An antibody Fv against a DUF465 domain-containing protein

The surface we are looking at is mostly helix, with a short loop alongside, and it mixes exposed hydrophobic side chains with charged ones. It belongs to a DUF465 domain-containing protein from Gammaproteobacteria, and our binder is an antibody Fv. Every structure and binding outcome here comes from computation, and nothing has been measured.

The target sequence is: MLGENHLLTTDFPEFKEMIQTLCEQDNQFKQENSRYSLLDKEIRELELSNTPISDDEMHKLKHDRSVLKDALYARLKQMPA

The starting Fv is: VH: QVQLVQSGAELKKPGSSVKVSCKASGYTLTYRYINWVKQAPGQGLEWIGRINPGNGNTHYNQDFKDKATLTVDKSTNTAYMELSSLRSEDTAVYYCARQKYSAPDDWGQGTLVTVSS VL: DIQMTQSPSTLSASVGDRVTITCKASENIDEDLSWYQQKPGKAPKLLIYGAFILQTGVPSRFSGSGSGTDFTLTISSLQPDDFATYYCGQDYSTPYTFGQGTKVEVK

Modelled complex:
């Protein structure tokens, strides 16, 4: 695979330890972070392949990824330092 | 909402062929794999193969590569599986299932194919 | 091919019981494991994917755990709707393969 996954730790390296802590302590955060990672992998695989996908379908996938990313970030910002 | 609706039950004689349809509604067959799965009576699940409707690429379980042929007709938004040279051990319910992310998640209702003399 | 072995094959339980089903892969599949529920005459229904991710609309009494080769499906408090056959399946590599199933039946 030529593309790199978008990982929450890659997106927000300043929160790397907090992301690990939340994944251990908060099952909802763990599940949402995993959904984010799987969706990102799907998008990257589509971008690196010759698989036809409409612009509207790709925009919806990227929108859904952004919604997950924003929710995960909001949770990280709520954590005490 | 996504639905996969399969064609009706088939009663076939040995040596014949059958073509099972799997029509998608609620989305267009484009990029997500359509998987096909066999379940013989009283048995578990056996993966037959998958097709990428966007480019037509297929991947078969080796046990089925000479038995099953997977196709897509984009104009009718329908996936097909053809089983050739039917034998009694081909009697089963056959499912189509859309793969979301990494796992088949939306399954058709199944199509019973019965092969008997 | 990756073999998936479930245990037990049959499990008798009562409403309210904690039910545990295990699935073992013959080689490492990371977290690329799913759990399905099937009732007679019905298609399989996805419960869990990615070893632990709950599918939308599935009750929170279902949970999954494990990584590598050893995986567990847990029903924290069995409900009448949960009597069914359960399958694990891997999508780590083709051919995709499934466990032989675990029938959960009324005690």
């Amino acid at each position: 695979m030529l593309g790199e996954n978008h990982l929450l730790t890659t997106d927000f390296p300043e929160f790397k330890e907090m992301i690990q802590t939340l994944c251990e302590q908060d099952n909802q955060f763990k599940q949402e972070n995993s959904r984010y990672s799987l969706l990102d992998k799907e998008i990257r695989e589509l971008e690196l392949s010759n698989t036809p996908i409409s612009d509207d379908e790709m925009h919806k996938l990227k929108h859904d990824r952004s919604v997950l990313k924003d929710a995960l970030y909001a949770r990280l910002k709520q954590m005490p330092a | 909402q996504v639905q996969l609706v399969q064609s009706g039950a088939e009663l076939k004689k040995p040596g014949s062929s059958v073509k099972v349809s799997c029509k998608a509604s609620g989305y267009t067959l484009t990029y997500r794999y359509i998987n096909w799965v066999k379940q013989a009576p009283g048995q578990g699940l056996e993966w037959i193969g998958r097709i990428n409707p966007g480019n037509g690429n297929t991947h078969y379980n080796q046990d089925f590569k000479d038995k099953a042929t997977l196709t897509v007709d984009k104009s009718t938004n329908t996936a097909y599986m053809e089983l050739s040279s039917l034998r009694s051990e081909d009697t089963a319910v056959y499912y189509c299932a859309r793969q979301k992310y990494s796992a088949p998640d939306d399954w058709g209702q199944g199509t019973l194919v019965t092969v008997s003399s | 091919d990756i073999q998936m072995t479930q245990s037990p094959s049959t499990l008798s339980a009562s409403v309210g019981d904690r039910v545990t089903i295990t699935c073992k892969a013959s080689e490492n599949i990371d977290e690329d494991l799913s759990w399905y529920q099937q009732k007679p005459g019905k298609a399989p229904k996805l419960l869990i994917y990615g070893a632990f991710i709950l599918q939308t609309g599935v009750p929170s009494r279902f949970s999954g755990s494990g990584s590598g080769t050893d995986f567990t499906l847990t029903i924290s408090s069995l409900q009448p709707d949960d009597f069914a056959t359960y399958y694990c399946g891997q999508d780590y590599s083709t051919p995709y393969t499934f466990g032989q199933g675990t029938k959960v039946e009324v005690k």

Numbering runs sequentially along each chain, without an antibody scheme. In the starting model, heavy Tyr31 lies against the target's Leu46, Ile53, Glu57 and Leu61. Heavy Arg32 forms a salt bridge with target Glu42, and heavy Tyr101 covers target Leu38 and Leu39. The light chain's CDR-L2 runs along the target helix from Lys30 to Arg35. We compare each mutant with the best design so far, which we call the reference.

Grafting heavy Tyr31Trp onto the starting design leaves its predicted grip about the same. This CDR-H1 ring still touches target Leu46, Ile53 and Leu61, and trades Glu57 for Glu42. The patch seems to accept a larger aromatic without rewarding it, so tyrosine stays.

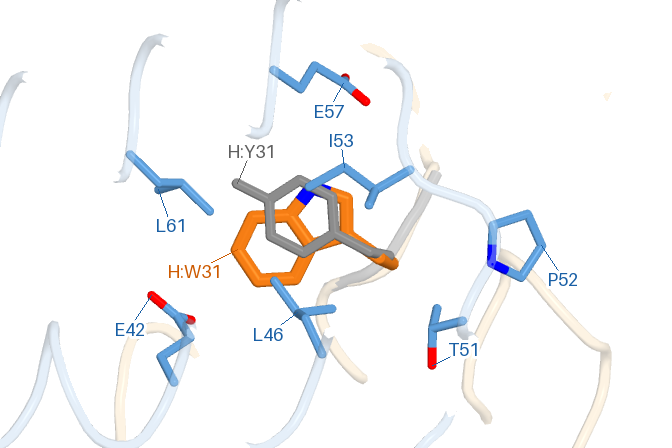
Heavy Tyr31Trp near target Leu46, Ile53 and Leu61, with the old side chain gray, the new one orange and target residues blue. Here and below, any dashes link polar atoms that lie close in one sampled model; only those that persist from model to model count as bonds in the text.

Swapping in heavy Tyr101Leu/light Ile53Leu is expected to give a stronger binder. In CDR-H3, heavy Leu101 covers target Leu38 and Leu39 as the tyrosine did. In CDR-L2, light Leu53 keeps target Ser34 and Arg35 and adds Gln31, while light Tyr49 gains a hydrogen bond to Arg35. Leucine may fit the helix more closely, but we cannot divide the credit. Both mutations enter the reference.

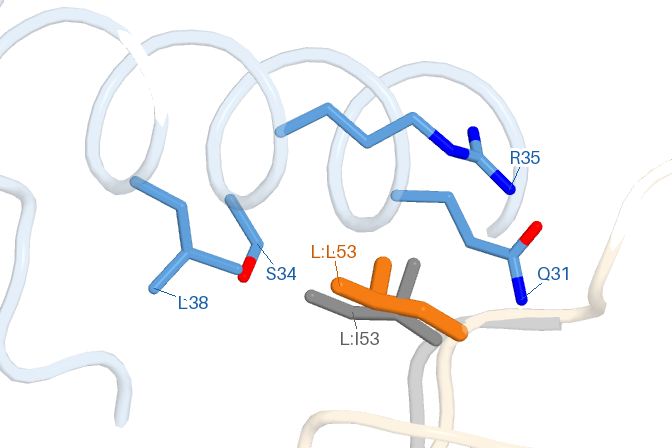
Light Ile53Leu beside target Gln31, Ser34, Arg35 and Leu38.

Heavy Tyr31Arg/Arg32Leu/Gly54Gln with light Leu53Arg likely disfavors complex formation severely. The model finds no reliable placement, so we can reason only from the old contacts. Charge arrives on a largely hydrophobic patch, the salt bridge to target Glu42 becomes impossible, and another arginine lands beside target Arg35. Any of these could hurt.

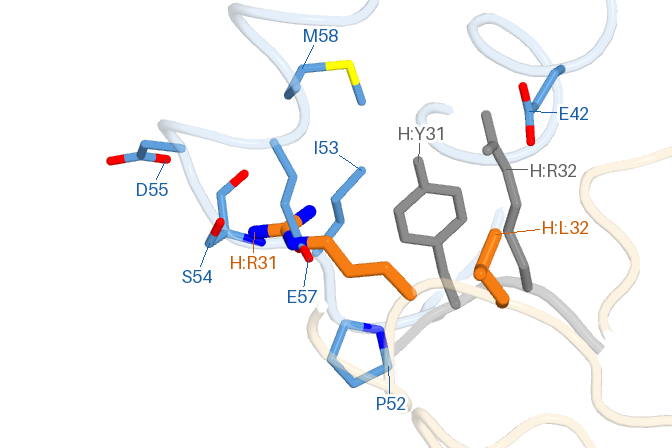
Heavy Tyr31Arg/Arg32Leu, overlaid on the earlier design's pose, near target Glu42, Ile53 and Glu57.

The light Tyr49Thr mutant is predicted to bind less strongly than the reference. This framework tyrosine rests on target Leu38 and hydrogen-bonds to Arg35, whereas threonine makes no lasting contact. Light Leu53 also loses target Ser34. Threonine is probably too short to span the gap.

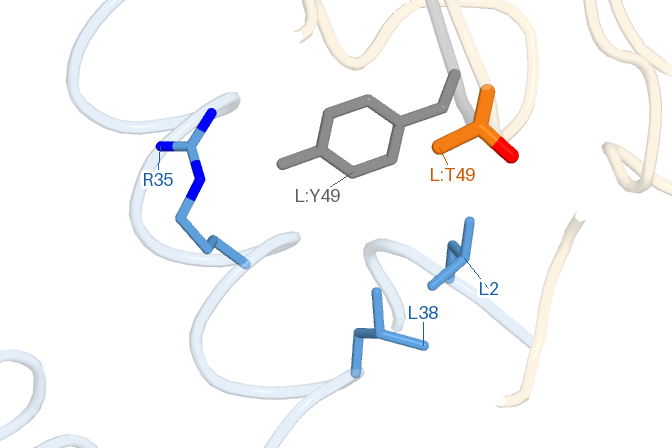
Light Tyr49Thr with target Arg35 and Leu38.

Following light Phe52Trp, the Fv is expected to bind far less tightly. The phenylalanine lies along target Lys30, Gln31 and Ser34, with a backbone hydrogen bond to Gln31. With tryptophan, no dependable complex emerges. A residue held this close to the helix may have no room for the larger ring system.

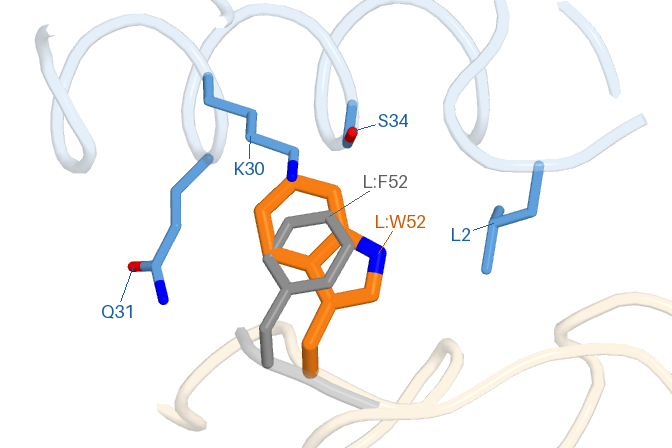
Light Phe52Trp beside target Lys30, Gln31 and Ser34.

Putting heavy Tyr31Gly/Gly54Pro into the reference loosens its modelled grip. Proline, in CDR-H2, settles against target Pro52, which the glycine only grazes. But heavy Gly31 merely brushes target Ile53 and abandons Leu46, Glu57 and Leu61. Uncovering that patch plausibly costs more than the proline can repay.

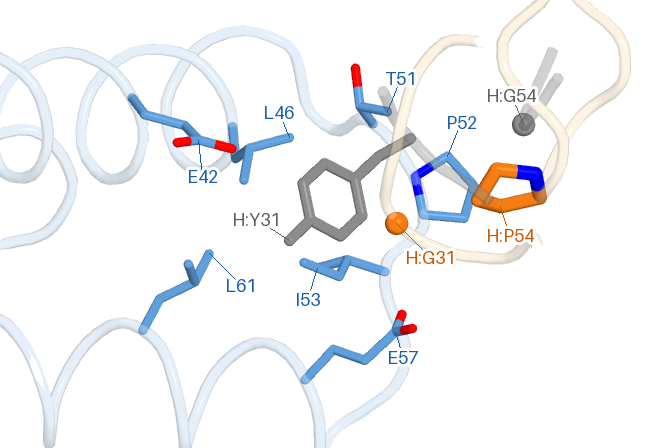
Heavy Tyr31Gly/Gly54Pro near target Leu46, Pro52, Ile53 and Leu61.

Heavy Arg32Asn/light Leu53Gln leaves us with a much weaker predicted binder, whose position on the target is uncertain. Asparagine lacks the charge and reach of arginine for pairing with target Glu42. Glutamine puts a polar amide where leucine lies against the target helix. Either change could be responsible.

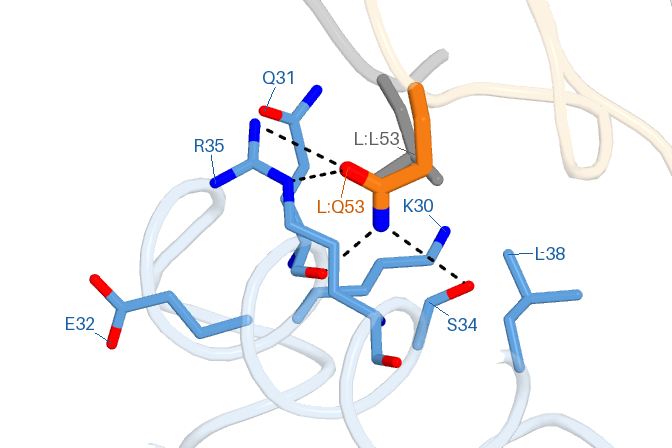
Light Leu53Gln beside target Gln31, Ser34 and Arg35.

Heavy Asn52Phe/light Phe52Trp likely works heavily against complex formation. The heavy asparagine only skims target Thr51, and the model cannot place the mutant with confidence. The light tryptophan has this effect by itself, so we learn little about the heavy phenylalanine.

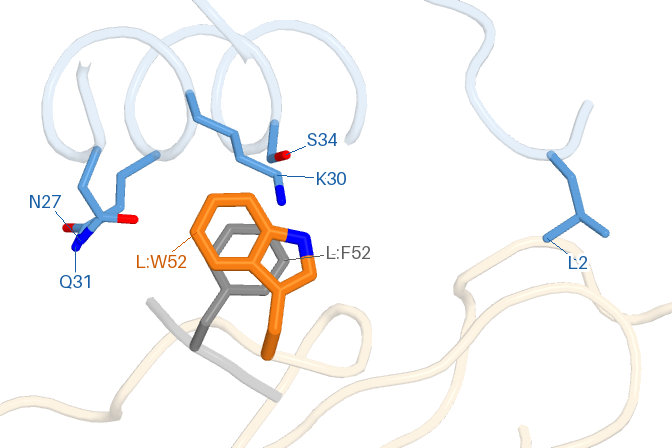
Light Phe52Trp with target Asn27, Lys30, Gln31 and Ser34.

With heavy Tyr31Val/Arg32Glu, computed binding is weaker than the reference's. Valine touches target Leu46, Thr51 and Ile53 but misses Glu57 and Leu61. Heavy Glu32 holds no stable contact, as we might expect of an acid facing target Glu42. The losses spread: heavy Thr30 leaves target Glu57, heavy Leu101 leaves target Leu39, and light Phe52 drops its hydrogen bond to target Gln31.

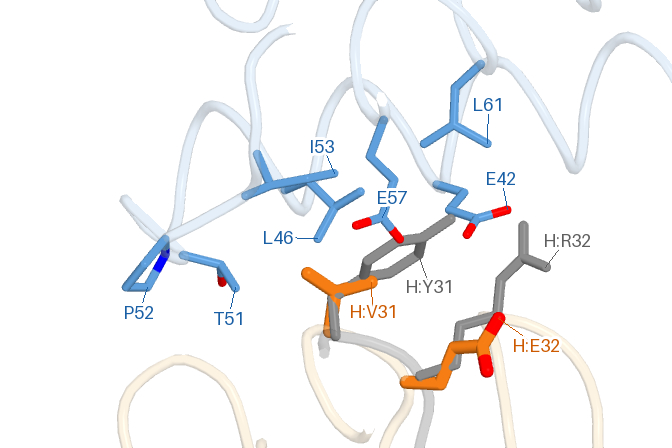
Heavy Tyr31Val/Arg32Glu near target Glu42, Leu46, Ile53 and Leu61.

After heavy Tyr31Phe/Asn52Leu/Ser102Gly with light Phe52Leu, the Fv is predicted to bind more tightly. Heavy Phe31 keeps the tyrosine's contacts, suggesting that the hydroxyl is dispensable. Heavy Leu52 now rests properly on target Thr51, and heavy Gly102 gives up a faint touch on target Leu38. Light Leu52 keeps target Lys30 and Gln31, backbone hydrogen bond included, but releases Ser34.

Elsewhere, heavy Leu101 gains a backbone hydrogen bond to target Glu42, and light Asp32 a salt bridge to target Lys41. Heavy Thr30 loses its packing on target Glu57, and light Leu54 its backbone bond to target Arg35. The Fv seems to reseat slightly, and no single mutation can claim the gain. All four go into the reference.

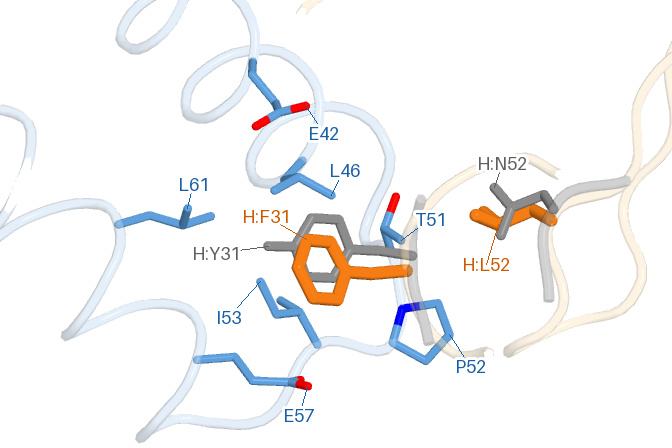
Heavy Tyr31Phe/Asn52Leu near target Leu46, Thr51, Ile53 and Leu61.

Grafting on heavy Leu52Ile with light Glu31Asp/Leu53Gly/Leu54Met sharply loosens the predicted grip, leaving no trustworthy arrangement. In the reference, heavy Leu52 touches target Thr51, light Glu31 grazes the target's N-terminus, and light Leu54 has no steady partner. Removing the light Leu53 side chain from target Gln31, Ser34 and Arg35 is a natural suspect, though an unproven one.

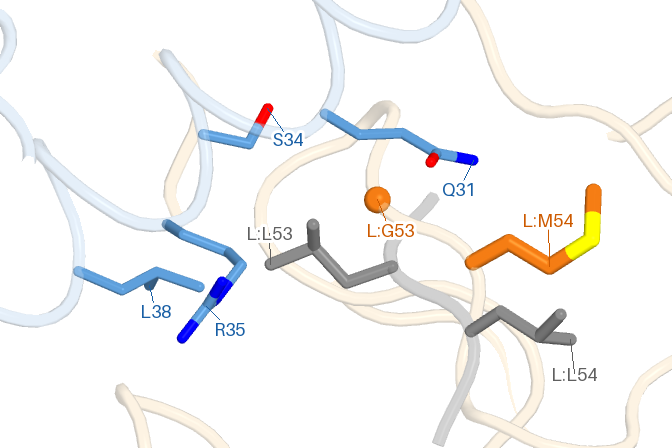
Light Leu53Gly/Leu54Met beside target Gln31, Ser34, Arg35 and Leu38.

Swapping in light Asp30Tyr/Leu53Tyr is expected to make a far weaker binder. Again the model offers no convincing complex. Light Asp30, in CDR-L1, has no regular contact to lose, while light Leu53 sits directly on the target helix. A tyrosine there may be too bulky, although the other new ring could also interfere.

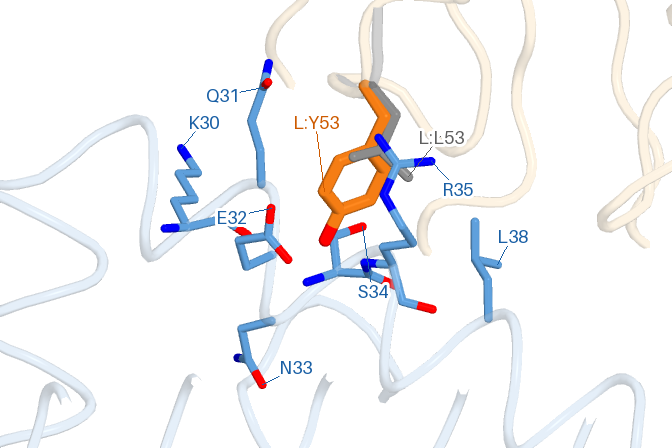
Light Leu53Tyr, overlaid on the earlier design's pose, near target Gln31, Ser34 and Arg35.

Heavy Arg32Gln/Leu52Phe/Leu101Val with light Asp30Glu likely disfavors the complex strongly, and its geometry is unresolved. Glutamine cannot form the salt bridge to target Glu42. Valine may fall short of target Leu38 and Leu39, and phenylalanine may crowd the loop at target Thr51. We cannot separate these possibilities.

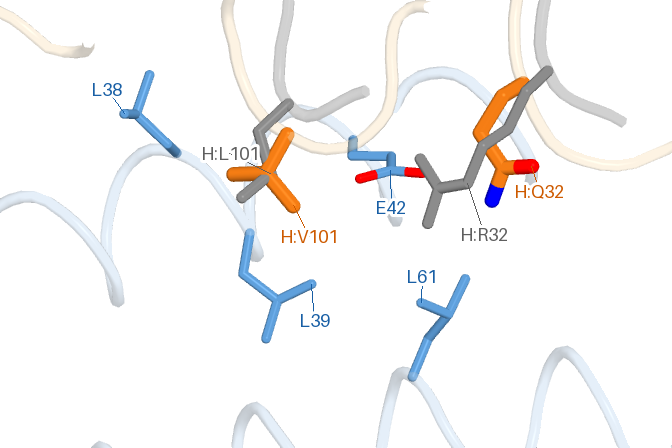
Heavy Leu101Val/Arg32Gln near target Leu38, Leu39 and Glu42.

The light Tyr49Lys mutant is predicted to bind more strongly than the reference. By now the tyrosine only packs against target Leu38, and lysine does the same. Light Leu53 extends onto that leucine too, and light Leu54 gains a backbone hydrogen bond to target Gln31. No salt bridge appears for the lysine, so its value may lie in a long, slender chain that reaches where threonine cannot and lets CDR-L2 settle. It joins the reference.

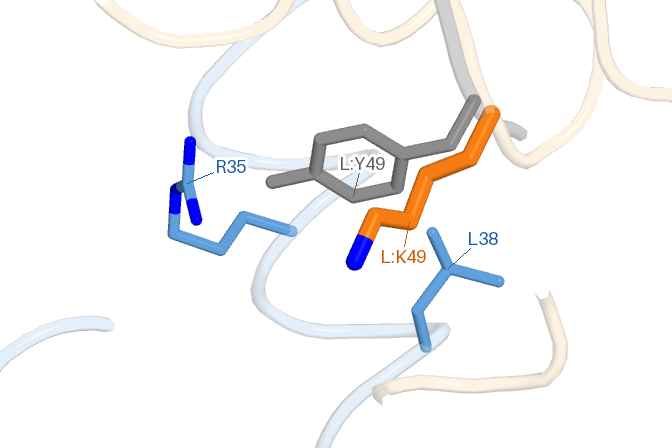
Light Tyr49Lys with target Arg35 and Leu38.

Following heavy Lys100Glu/light Asp91Ser, the Fv is expected to bind about as tightly as before. Heavy position 100 only grazes target Glu42 with either charge, and light position 91, in CDR-L3, makes no consistent contact. Both seem peripheral, and the reference stands.

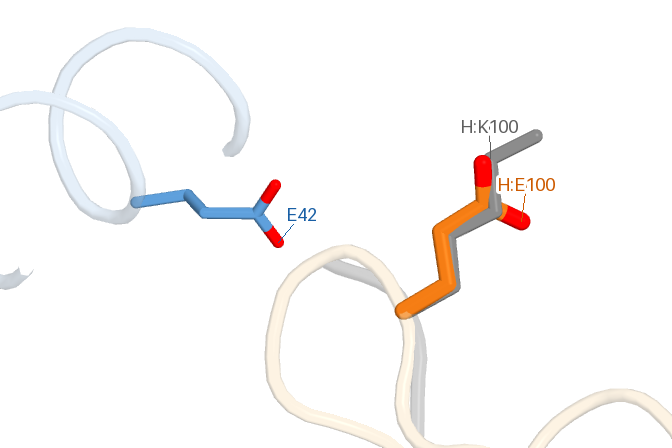
Heavy Lys100Glu near target Glu42.

Adding light Asp32Tyr/Gly50Asn greatly loosens the computed grip. Light Tyr32 packs against target Leu38 and Lys41 but forfeits the salt bridge. Light Asn50, replacing a glycine that hardly meets the helix, hydrogen-bonds to target Ser34 and its backbone and touches Leu38. Meanwhile, light Leu53 loses target Leu38. The missing charge pair may matter, but the contacts do not explain so large a drop.

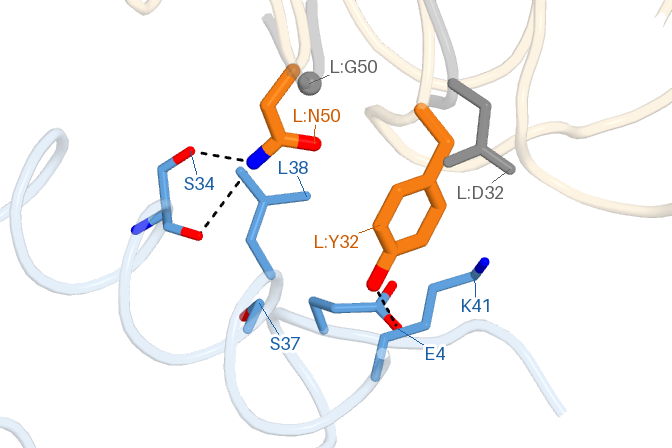
Light Asp32Tyr/Gly50Asn near target Ser34, Leu38 and Lys41.

The best design overall therefore carries heavy Tyr31Phe/Asn52Leu/Tyr101Leu/Ser102Gly and light Tyr49Lys/Phe52Leu/Ile53Leu. It is predicted to bind far better than the starting Fv, with moderate confidence in the modelled interface.

Its sequence is: VH: QVQLVQSGAELKKPGSSVKVSCKASGYTLTFRYINWVKQAPGQGLEWIGRILPGNGNTHYNQDFKDKATLTVDKSTNTAYMELSSLRSEDTAVYYCARQKLGAPDDWGQGTLVTVSS VL: DIQMTQSPSTLSASVGDRVTITCKASENIDEDLSWYQQKPGKAPKLLIKGALLLQTGVPSRFSGSGSGTDFTLTISSLQPDDFATYYCGQDYSTPYTFGQGTKVEVK

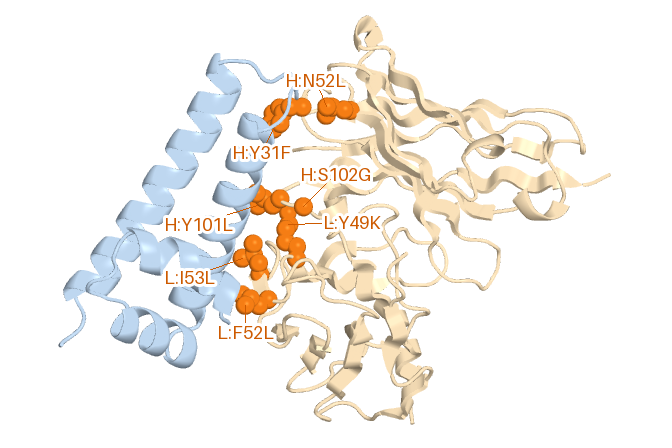
The whole final complex, with the target pale blue, the binder pale orange and side chains that differ from the start as orange spheres.

So what does this target want? The predictions favor an aromatic ring at heavy 31 over target Leu46, Ile53 and Leu61, and leucines at heavy 52 and 101, against target Thr51 and the Leu38 and Leu39 pair. They favor keeping the salt bridges from heavy Arg32 to target Glu42 and from light Asp32 to target Lys41. Along the target helix from Lys30 to Leu38, they favor leucines at light 52 and 53, with lysine reaching in from light 49.

They argue most directly against tryptophan at light 52 and threonine at light 49. With less certainty, because those mutations come in groups, they also argue against shrinking heavy 31, giving up either salt bridge, or putting glycine, a polar residue or a bulky ring at light 53. In these models, moderately sized side chains and matched charges serve better than added bulk.